Design review of an antibody Fv against a type II toxin-antitoxin system RelE/ParE family toxin

Target sequence, with residues cited without a prefix: MIRSFANKQTKNVFLGIREKTVPDHLVTRARAKLDRINYAKELRDLNTPTGNRLERLVGVREERYSIRVSRGWRICFTWKDGDALNVDLNNHYK

Starting Fv, with heavy (H:) and light (L:) chains each numbered sequentially: VH: QVQLQQSGPELEKPGASVKISCKASGYTFIIYPMNWVKQSHGKSLEWIGLIDPDDDETSYNQKFRGKATLTVDKSSSTAYMDLLSLTSEDSAVYFCARSDLYNQSLDYWGSGTPVTVSS VL: DIELTQSPAIMSASPGEKVTMTCSASSSVVAVHWYQQKSGTSPKRWIYDTSNLASGVPGRFSGSGSGNSYSLTISSVEAEDDATYYCQQNYKDPVTFGSGTKVEIK

Modelled complex:
Amino acid sequence: MIRSFANKQTKNVFLGIREKTVPDHLVTRARAKLDRINYAKELRDLNTPTGNRLERLVGVREERYSIRVSRGWRICFTWKDGDALNVDLNNHYK
Amino acid sequence: QVQLQQSGPELEKPGASVKISCKASGYTFIIYPMNWVKQSHGKSLEWIGLIDPDDDETSYNQKFRGKATLTVDKSSSTAYMDLLSLTSEDSAVYFCARSDLYNQSLDYWGSGTPVTVSS
Amino acid sequence: DIELTQSPAIMSASPGEKVTMTCSASSSVVAVHWYQQKSGTSPKRWIYDTSNLASGVPGRFSGSGSGNSYSLTISSVEAEDDATYYCQQNYKDPVTFGSGTKVEIK
């Protein structure tokens, strides 16, 4: 279950609130992936399907992961005991 | 309504190439990855690969690398598959199929394009 | 590649019978999806994420399983259920399908 968001942008996308900073065509895809994260019981549930490209982020102390939304856009999150924390839809990775 | 309309049957000679089209309608094309699936007569389904129409990124079944090439035309909402160097083993029905965003199962399928390779 | 073995390859049933078919994966997967294909038509998504019925699928269908063993059950078959059913995994590339179970209704 998602327990926290890194920013208002990501929370608004998850809640279906209009967010001008995210291209409209990405909002639908991003919401589907956020819903998948929210209902995942185990981290390996996010290893499916092809195209998620679940990766563990290196260089951080916490167990932080990302899944792909589109080229340049990812959802990053910390995974702890079946929960997703500090969930962040961003375009920092290309 | 979501529709995937495929190009018509193909009859080709060995060594030729063919390009199959899959025109999408009823949804926003760039949001959903497009898959291609081969069904040989009397045989199971084989996944060929997918293309993400947002950024043209592809993933191929290794079996079809060098045989199939996946492309898209965003302006016409059309996916394409090129089959190269045709042999009788390439005779099959080829489907395009859209990925569900949640689980990536194949939620909508095209009508299929029969390809027959004859001497 | 993860191989999916479906059993039986062909089965016959009379209307009202309960039928069960299986899908065995060569290594553990998280879920399977099921597709129905009638003769001369395209496959249709039937069950996704192991147990969720696709839109318009009758309630007599169910899916279950975990790890490397999955099944599709029809509680009381009807004539319209005459088709081939394919399982699919998309946990690990390449995506693979089972060989199919042909259900013939008498």

All structures and binding outcomes here were predicted by computer, and none was measured.

The first candidate carried H:Asp54Gln + L:Tyr91Ser, which the model suggested would greatly hinder recognition of the target. In the starting design, H:Asp54 in CDR-H2 hydrogen-bonded to His25 and Ser70, and L:Tyr91 in CDR-L3 rested against Asn47. The candidate could not be placed reliably, so neither the loss of the charge nor the loss of the ring could be singled out.

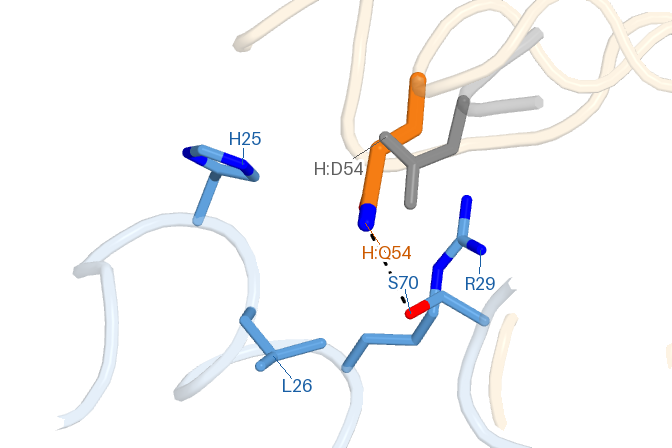
H:Asp54Gln is shown with the old side chain in gray, the new one in orange, and target His25, Leu26, Arg29 and Ser70 in blue. Throughout, dashed lines are the polar contacts of just the one model drawn; the text goes by what most predictions agree on, which may be fewer bonds.

With H:Pro53Ser + L:Val30Ile, the binder was expected to track the running best closely. Neither proline nor serine at H:53 kept steady contact with the target. In CDR-L1, isoleucine lay against Arg44 and Asp45 just as valine had, so its extra carbon found no new partner. The starting design remained the running best.

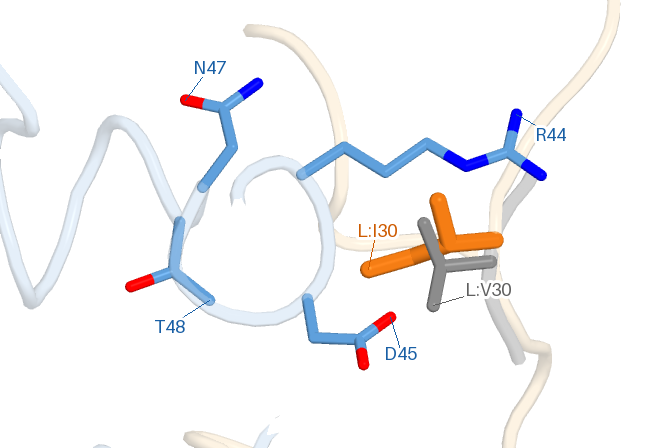
L:Val30Ile is shown with target Arg44, Asp45, Asn47 and Thr48.

H:Ile31Arg + H:Leu101Ile was judged probably a much worse binder. H:Ile31 in CDR-H1 had leaned on His25 and Thr28 and hydrogen-bonded to Arg29 through its backbone, while H:Leu101 in CDR-H3 met Thr28 and Arg29. No dependable complex emerged. A positive charge beside Arg29 may have been repelled, or isoleucine's earlier branch may have fitted this helix poorly.

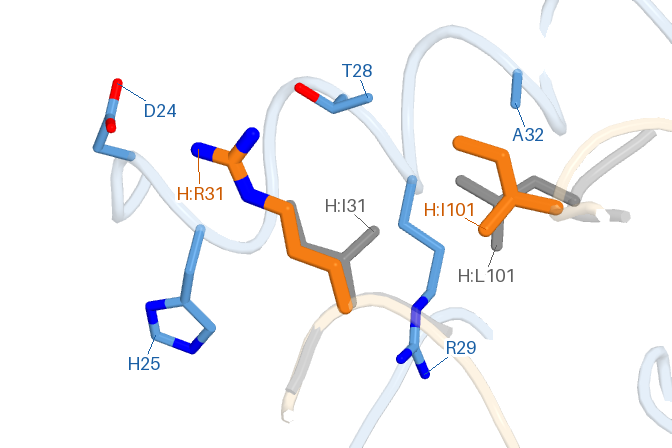
H:Ile31Arg + H:Leu101Ile is shown with target Asp24, His25, Thr28, Arg29 and Ala32.

Per the model, binding after L:Asn90Ser moved sharply upward. The asparagine in CDR-L3 had only grazed Thr48 and Pro49, whereas the serine's backbone hydrogen-bonded to Thr48. L:Tyr91 gained a hydrogen bond to Asn47 and H:Gln104 one to the Thr50 backbone, although L:Asp49 lost its salt bridge with Arg36. The smaller side chain plausibly let both CDR3 loops settle against this stretch of the target. This became the running best.

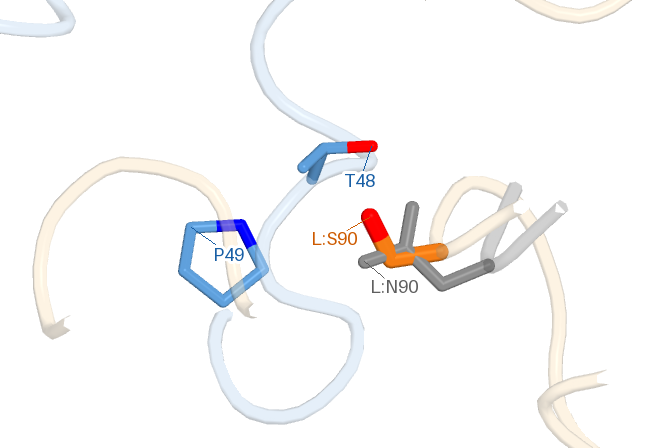
L:Asn90Ser is shown with target Thr48 and Pro49.

The model suggested that H:Gln104Glu would severely impair recognition. The glutamine in CDR-H3 had sat against Pro49 and hydrogen-bonded to both the side chain and backbone of Thr50. Glutamate has nearly the same shape but is charged and cannot donate a hydrogen bond. That may have mattered in these surroundings, but the model gave no trustworthy structure to check, and the change was dropped.

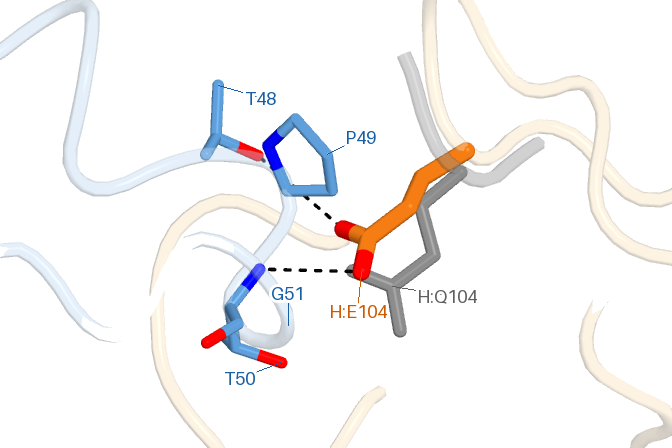
H:Gln104Glu is shown with target Thr48, Pro49, Thr50 and Gly51.

A binder containing H:Asp55Tyr + L:Asp49Tyr was predicted to fall far short of the running best. H:Asp55 in CDR-H2 had formed a salt bridge with Arg68, lain against Arg71 and hydrogen-bonded to its backbone. L:Asp49 in CDR-L2 had been in marginal contact with Arg36. The complex became uncertain, perhaps because bulky neutral rings replaced acids that faced arginines.

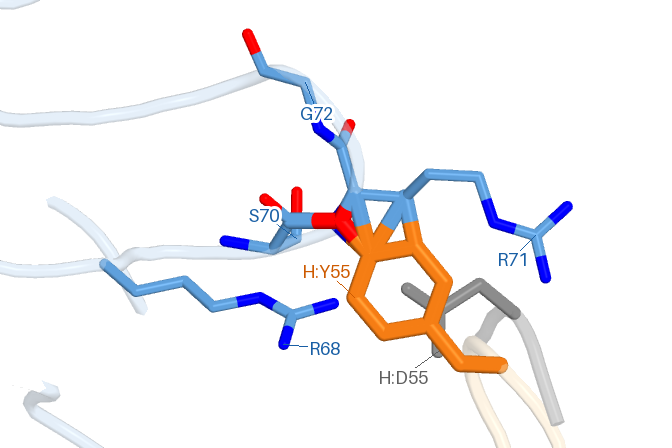
H:Asp55Tyr is shown with target Arg68, Ser70, Arg71 and Gly72.

H:Asn103Ala + L:Asp93Ala came out as probably a better binder. At H:103 in CDR-H3, alanine skimmed Arg36, Thr48 and Pro49 as asparagine had. At L:93 in CDR-L3, it gave up a hydrogen bond to Thr50 but stayed against that residue. H:Gln104 now also pressed on Thr50, and the L:Asp49 salt bridge with Arg36 returned. Trimming polar side chains may have allowed a closer fit, though their separate effects were unknown. Both changes entered the running best.

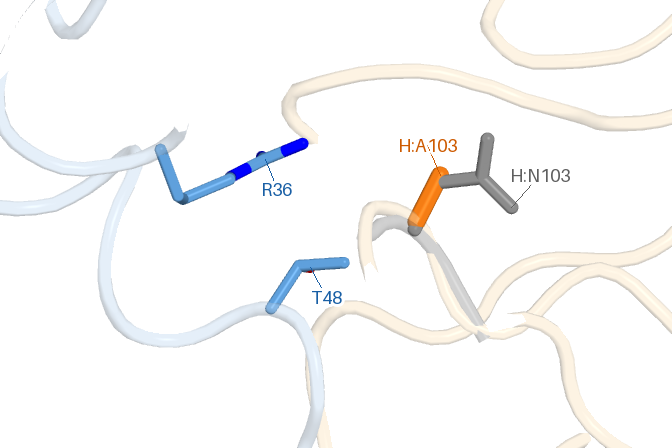
H:Asn103Ala is shown with target Arg36 and Thr48.

Modelled binding rose after H:Asp54Met + H:Gln104Glu. Methionine traded the aspartate's hydrogen bonds for broad contact with His25, Leu26, Arg29 and Ser70, as suits a long, flexible, nonpolar side chain. H:Glu104 kept the glutamine's contacts with Pro49 and Thr50. H:Glu57 engaged Arg71, while it and H:Asp52 lost salt bridges to Arg68, and H:Ile30 lost its backbone hydrogen bond to Arg29.

H:Gln104Glu had fared badly by itself, so its effect evidently depended on context. The acids removed at H:54 and L:93 may have made its charge easier to accommodate, but this was not isolated. The pair was carried forward as the new running best.

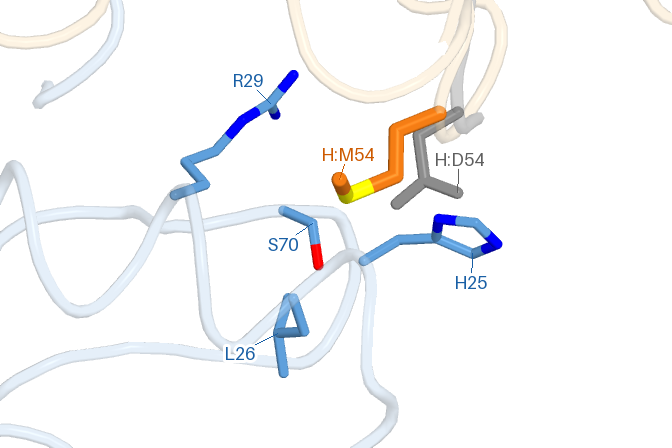
H:Asp54Met is shown with target His25, Leu26, Arg29 and Ser70.

According to the model, H:Ala103Pro strongly hindered recognition. Alanine had brushed Arg36 and Thr48, and proline brushed only Arg36. The larger losses were next door, where H:Tyr102 left Asp35 and H:Glu104 lost both Pro49 and its hydrogen bond to the Thr50 backbone. H:Asp52 regained Arg68, but this did not compensate. Proline's constrained backbone probably distorted CDR-H3.

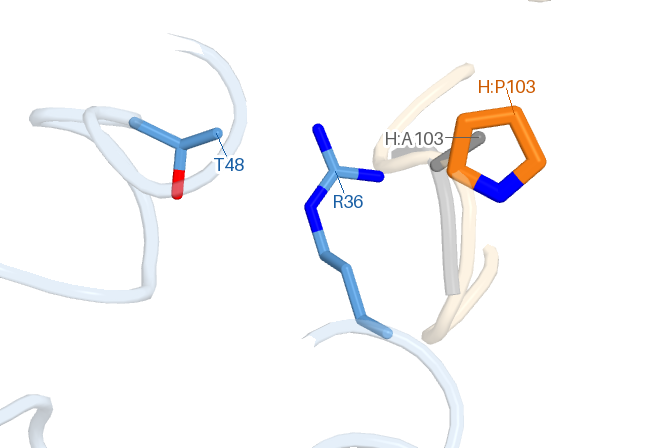
H:Ala103Pro is shown with target Arg36 and Thr48.

Including H:Leu101Ile + L:Tyr91Arg was expected to leave the binder well behind the running best. H:Leu101 had been nestled against Thr28 and Ala32, and L:Tyr91 had lain against Arg44 and Asn47, hydrogen-bonding to the latter. The model found no convincing arrangement. Arginine near Arg44 was a plausible liability, but H:Leu101Ile had also appeared in an earlier poor candidate.

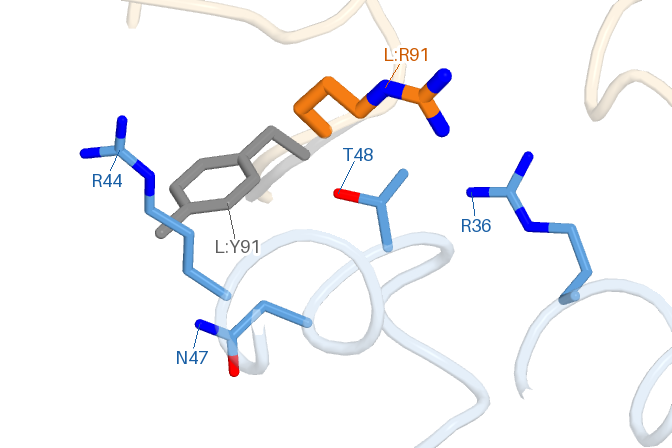
L:Tyr91Arg is shown with target Arg36, Arg44, Asn47 and Thr48.

H:Met54Asn + L:Lys92Ile was rated as likely to bind much less well. Asparagine replaced methionine's broad contact with a hydrogen bond to His25, while L:92 in CDR-L3 stayed at the fringe of Thr50. H:Glu57 switched from Arg71 back to Arg68, H:Ile30 regained its bond to Arg29, and H:Leu101 lost Ala32. Reduced nonpolar contact at H:54 seemed the likelier cause, although the two changes were not separated.

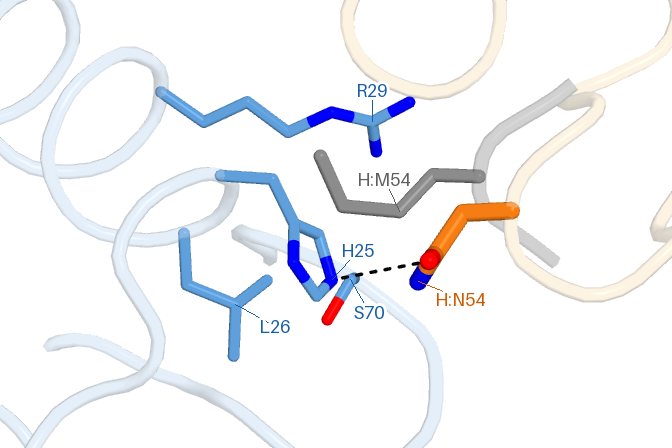
H:Met54Asn is shown with target His25, Leu26, Arg29 and Ser70.

Predicted binding dropped steeply after L:Val30Tyr. Valine had touched Arg44 and Asp45, but tyrosine kept only Arg44. H:Glu104 lost its packing and side-chain hydrogen bond with Thr50, and H:Glu57 no longer lay against Arg71. New bonds from H:Glu104 to Gly51, L:Ser90 to Thr50 and H:Glu57 to Arg68 did not make up for this. Since isoleucine had been tolerated, the ring was probably too large and shifted the binder.

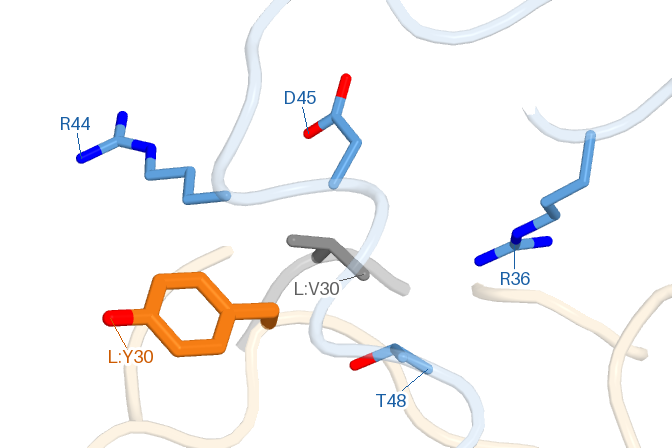
L:Val30Tyr is shown with target Arg36, Arg44, Asp45 and Thr48.

The model indicated that H:Tyr32Arg + H:Glu57Asp would greatly weaken recognition. H:Tyr32 in CDR-H1 had made only glancing contact with Arg29, whereas H:Glu57 in CDR-H2 had formed salt bridges with Arg53 and Arg71. The candidate had no well-defined placement. The shorter acid may have failed to span those arginines, or the new arginine may have repelled Arg29.

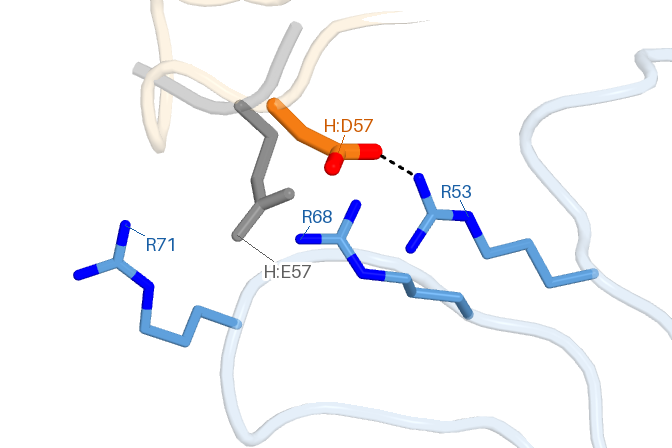
H:Glu57Asp is shown with target Arg53, Arg68 and Arg71.

With L:Asp49Pro + L:Tyr91Arg, the binder was predicted to trail the running best by a wide margin. The changes removed the acid paired with Arg36 and the ring that had met Arg44 and Asn47. No reliable structure resulted. Together they made the light chain more positive opposite target arginines, and proline may also have strained CDR-L2.

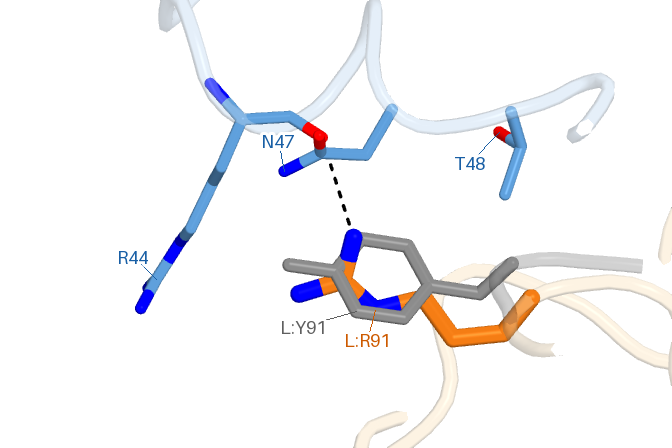
L:Tyr91Arg is shown with target Arg44, Asn47 and Thr48.

The forecast for H:Ile31Pro + L:Tyr91Arg was a much poorer binder. Proline preserved the isoleucine's contacts with His25, Thr28 and Arg29. L:Arg91 still touched Asn47 but lost the hydrogen bond and the contact with Arg44. H:Glu57 moved from Arg71 to Arg68, H:Leu101 left Ala32, and H:Tyr102 gained Tyr39 and a backbone bond to Arg36. Every candidate with L:Arg91 had scored poorly, which cast suspicion on it, though it was never tried alone.

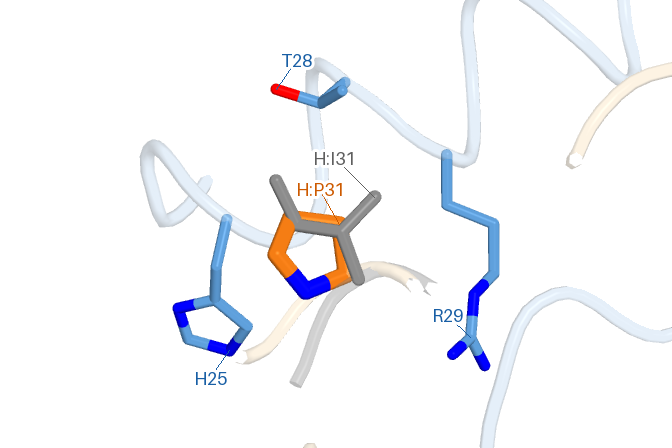
H:Ile31Pro is shown with target His25, Thr28 and Arg29.

In the model, H:Thr28Asp + H:Tyr102Asn sent binding sharply downward. H:28 in CDR-H1 stayed on the margin of His25. The H:Tyr102 ring had covered Asp35 and Arg36, whereas asparagine offered only a backbone hydrogen bond to Arg36, and H:Glu104 no longer pressed on Thr50. Losing the aromatic surface against that helix was the more plausible explanation.

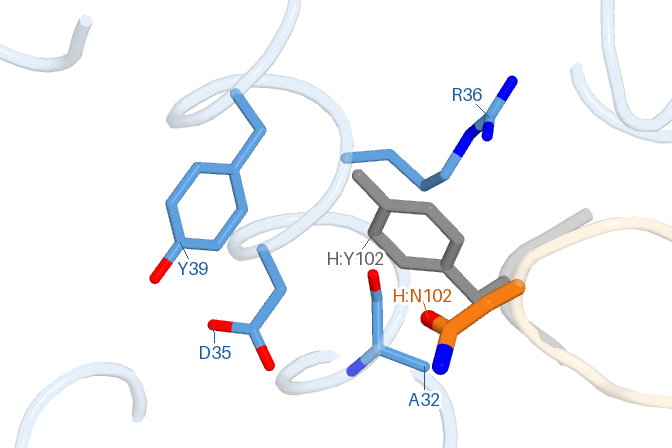
H:Tyr102Asn is shown with target Ala32, Asp35, Arg36 and Tyr39.

The model suggested that H:Ile31Asn + L:Val29Tyr would hinder recognition. H:Asn31 kept the backbone hydrogen bond to Arg29 but lost the packing with His25 and Thr28. In CDR-L1, L:Tyr29 exchanged valine's backbone bond to Arg44 for contact with that residue and a hydrogen bond to Asp45. L:Ser28 and L:Val30 both let go of Arg44, and H:Glu57 no longer lay against Arg71. The new contacts apparently did not repay these losses.

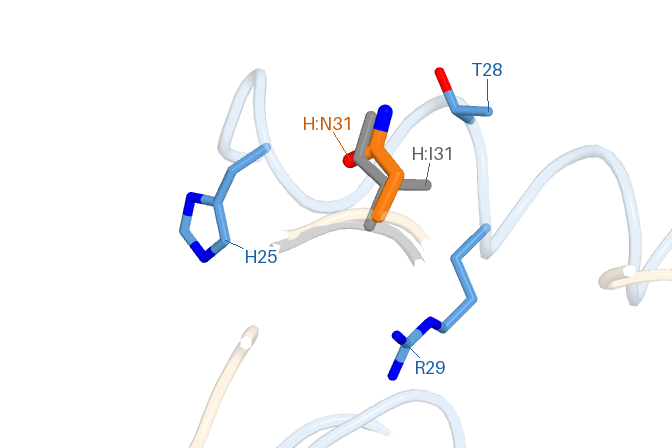
H:Ile31Asn is shown with target His25, Thr28 and Arg29.

A binder carrying H:Asp52Trp + H:Asp55Gln was expected to do far worse than the running best. In CDR-H2, H:Asp52 had paired with Arg29, while H:Asp55 had paired with Arg68 and hydrogen-bonded to Arg71. The model could not settle on a complex. Removing both acids from this arginine-rich patch was a likely cause, and tryptophan's bulk may have contributed.

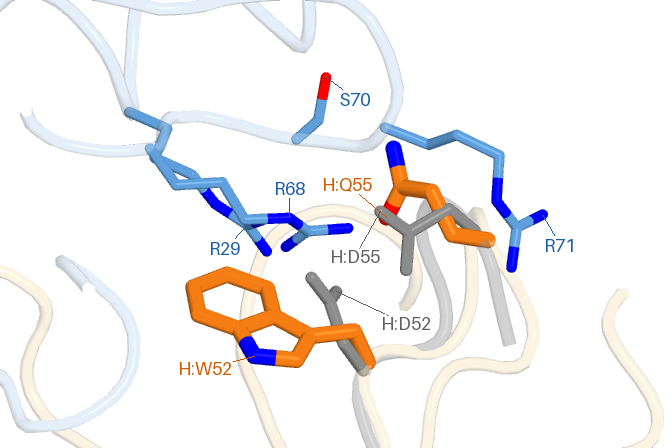
H:Asp52Trp + H:Asp55Gln, laid onto the earlier design's pose, is shown with target Arg29, Arg68, Ser70 and Arg71.

The best design overall carried H:Asp54Met + H:Asn103Ala + H:Gln104Glu + L:Asn90Ser + L:Asp93Ala. It had a confidently modelled interface and was predicted to bind far better than the starting design.

Final sequence: VH: QVQLQQSGPELEKPGASVKISCKASGYTFIIYPMNWVKQSHGKSLEWIGLIDPMDDETSYNQKFRGKATLTVDKSSSTAYMDLLSLTSEDSAVYFCARSDLYAESLDYWGSGTPVTVSS VL: DIELTQSPAIMSASPGEKVTMTCSASSSVVAVHWYQQKSGTSPKRWIYDTSNLASGVPGRFSGSGSGNSYSLTISSVEAEDDATYYCQQSYKAPVTFGSGTKVEIK

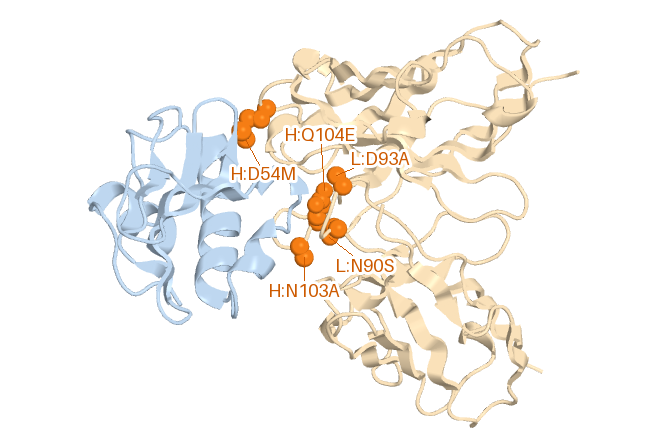
The whole final complex is shown with the target in pale blue, the binder in pale orange, and side chains that differ from the start as orange spheres.

Taken together, the predictions favored acids facing the target's arginines: H:Asp52 at Arg29, H:Asp55 at Arg68, H:Glu57 at Arg53 and Arg71, and L:Asp49 at Arg36. They favored nonpolar side chains along the helix from His25 to Arg36, namely H:Ile30, H:Ile31, H:Met54 and H:Leu101, with an aromatic ring at H:102. Around Arg44 and Asn47, they favored tyrosine at L:91 and valine or isoleucine at L:30. Near Thr48 to Thr50, they favored small residues at L:90, L:93 and H:103, along with hydrogen bonding from H:104, where glutamate was acceptable only in the later context.

The predictions argued against adding arginine near the target's own arginines, removing or shortening the acids that paired with them, and trading nonpolar contact for small polar side chains. Most of that evidence came from paired changes, so it spoke less clearly about individual positions. The most direct warnings were against proline at H:103, a bulky ring at L:30, and introducing glutamate at H:104 without the accompanying changes.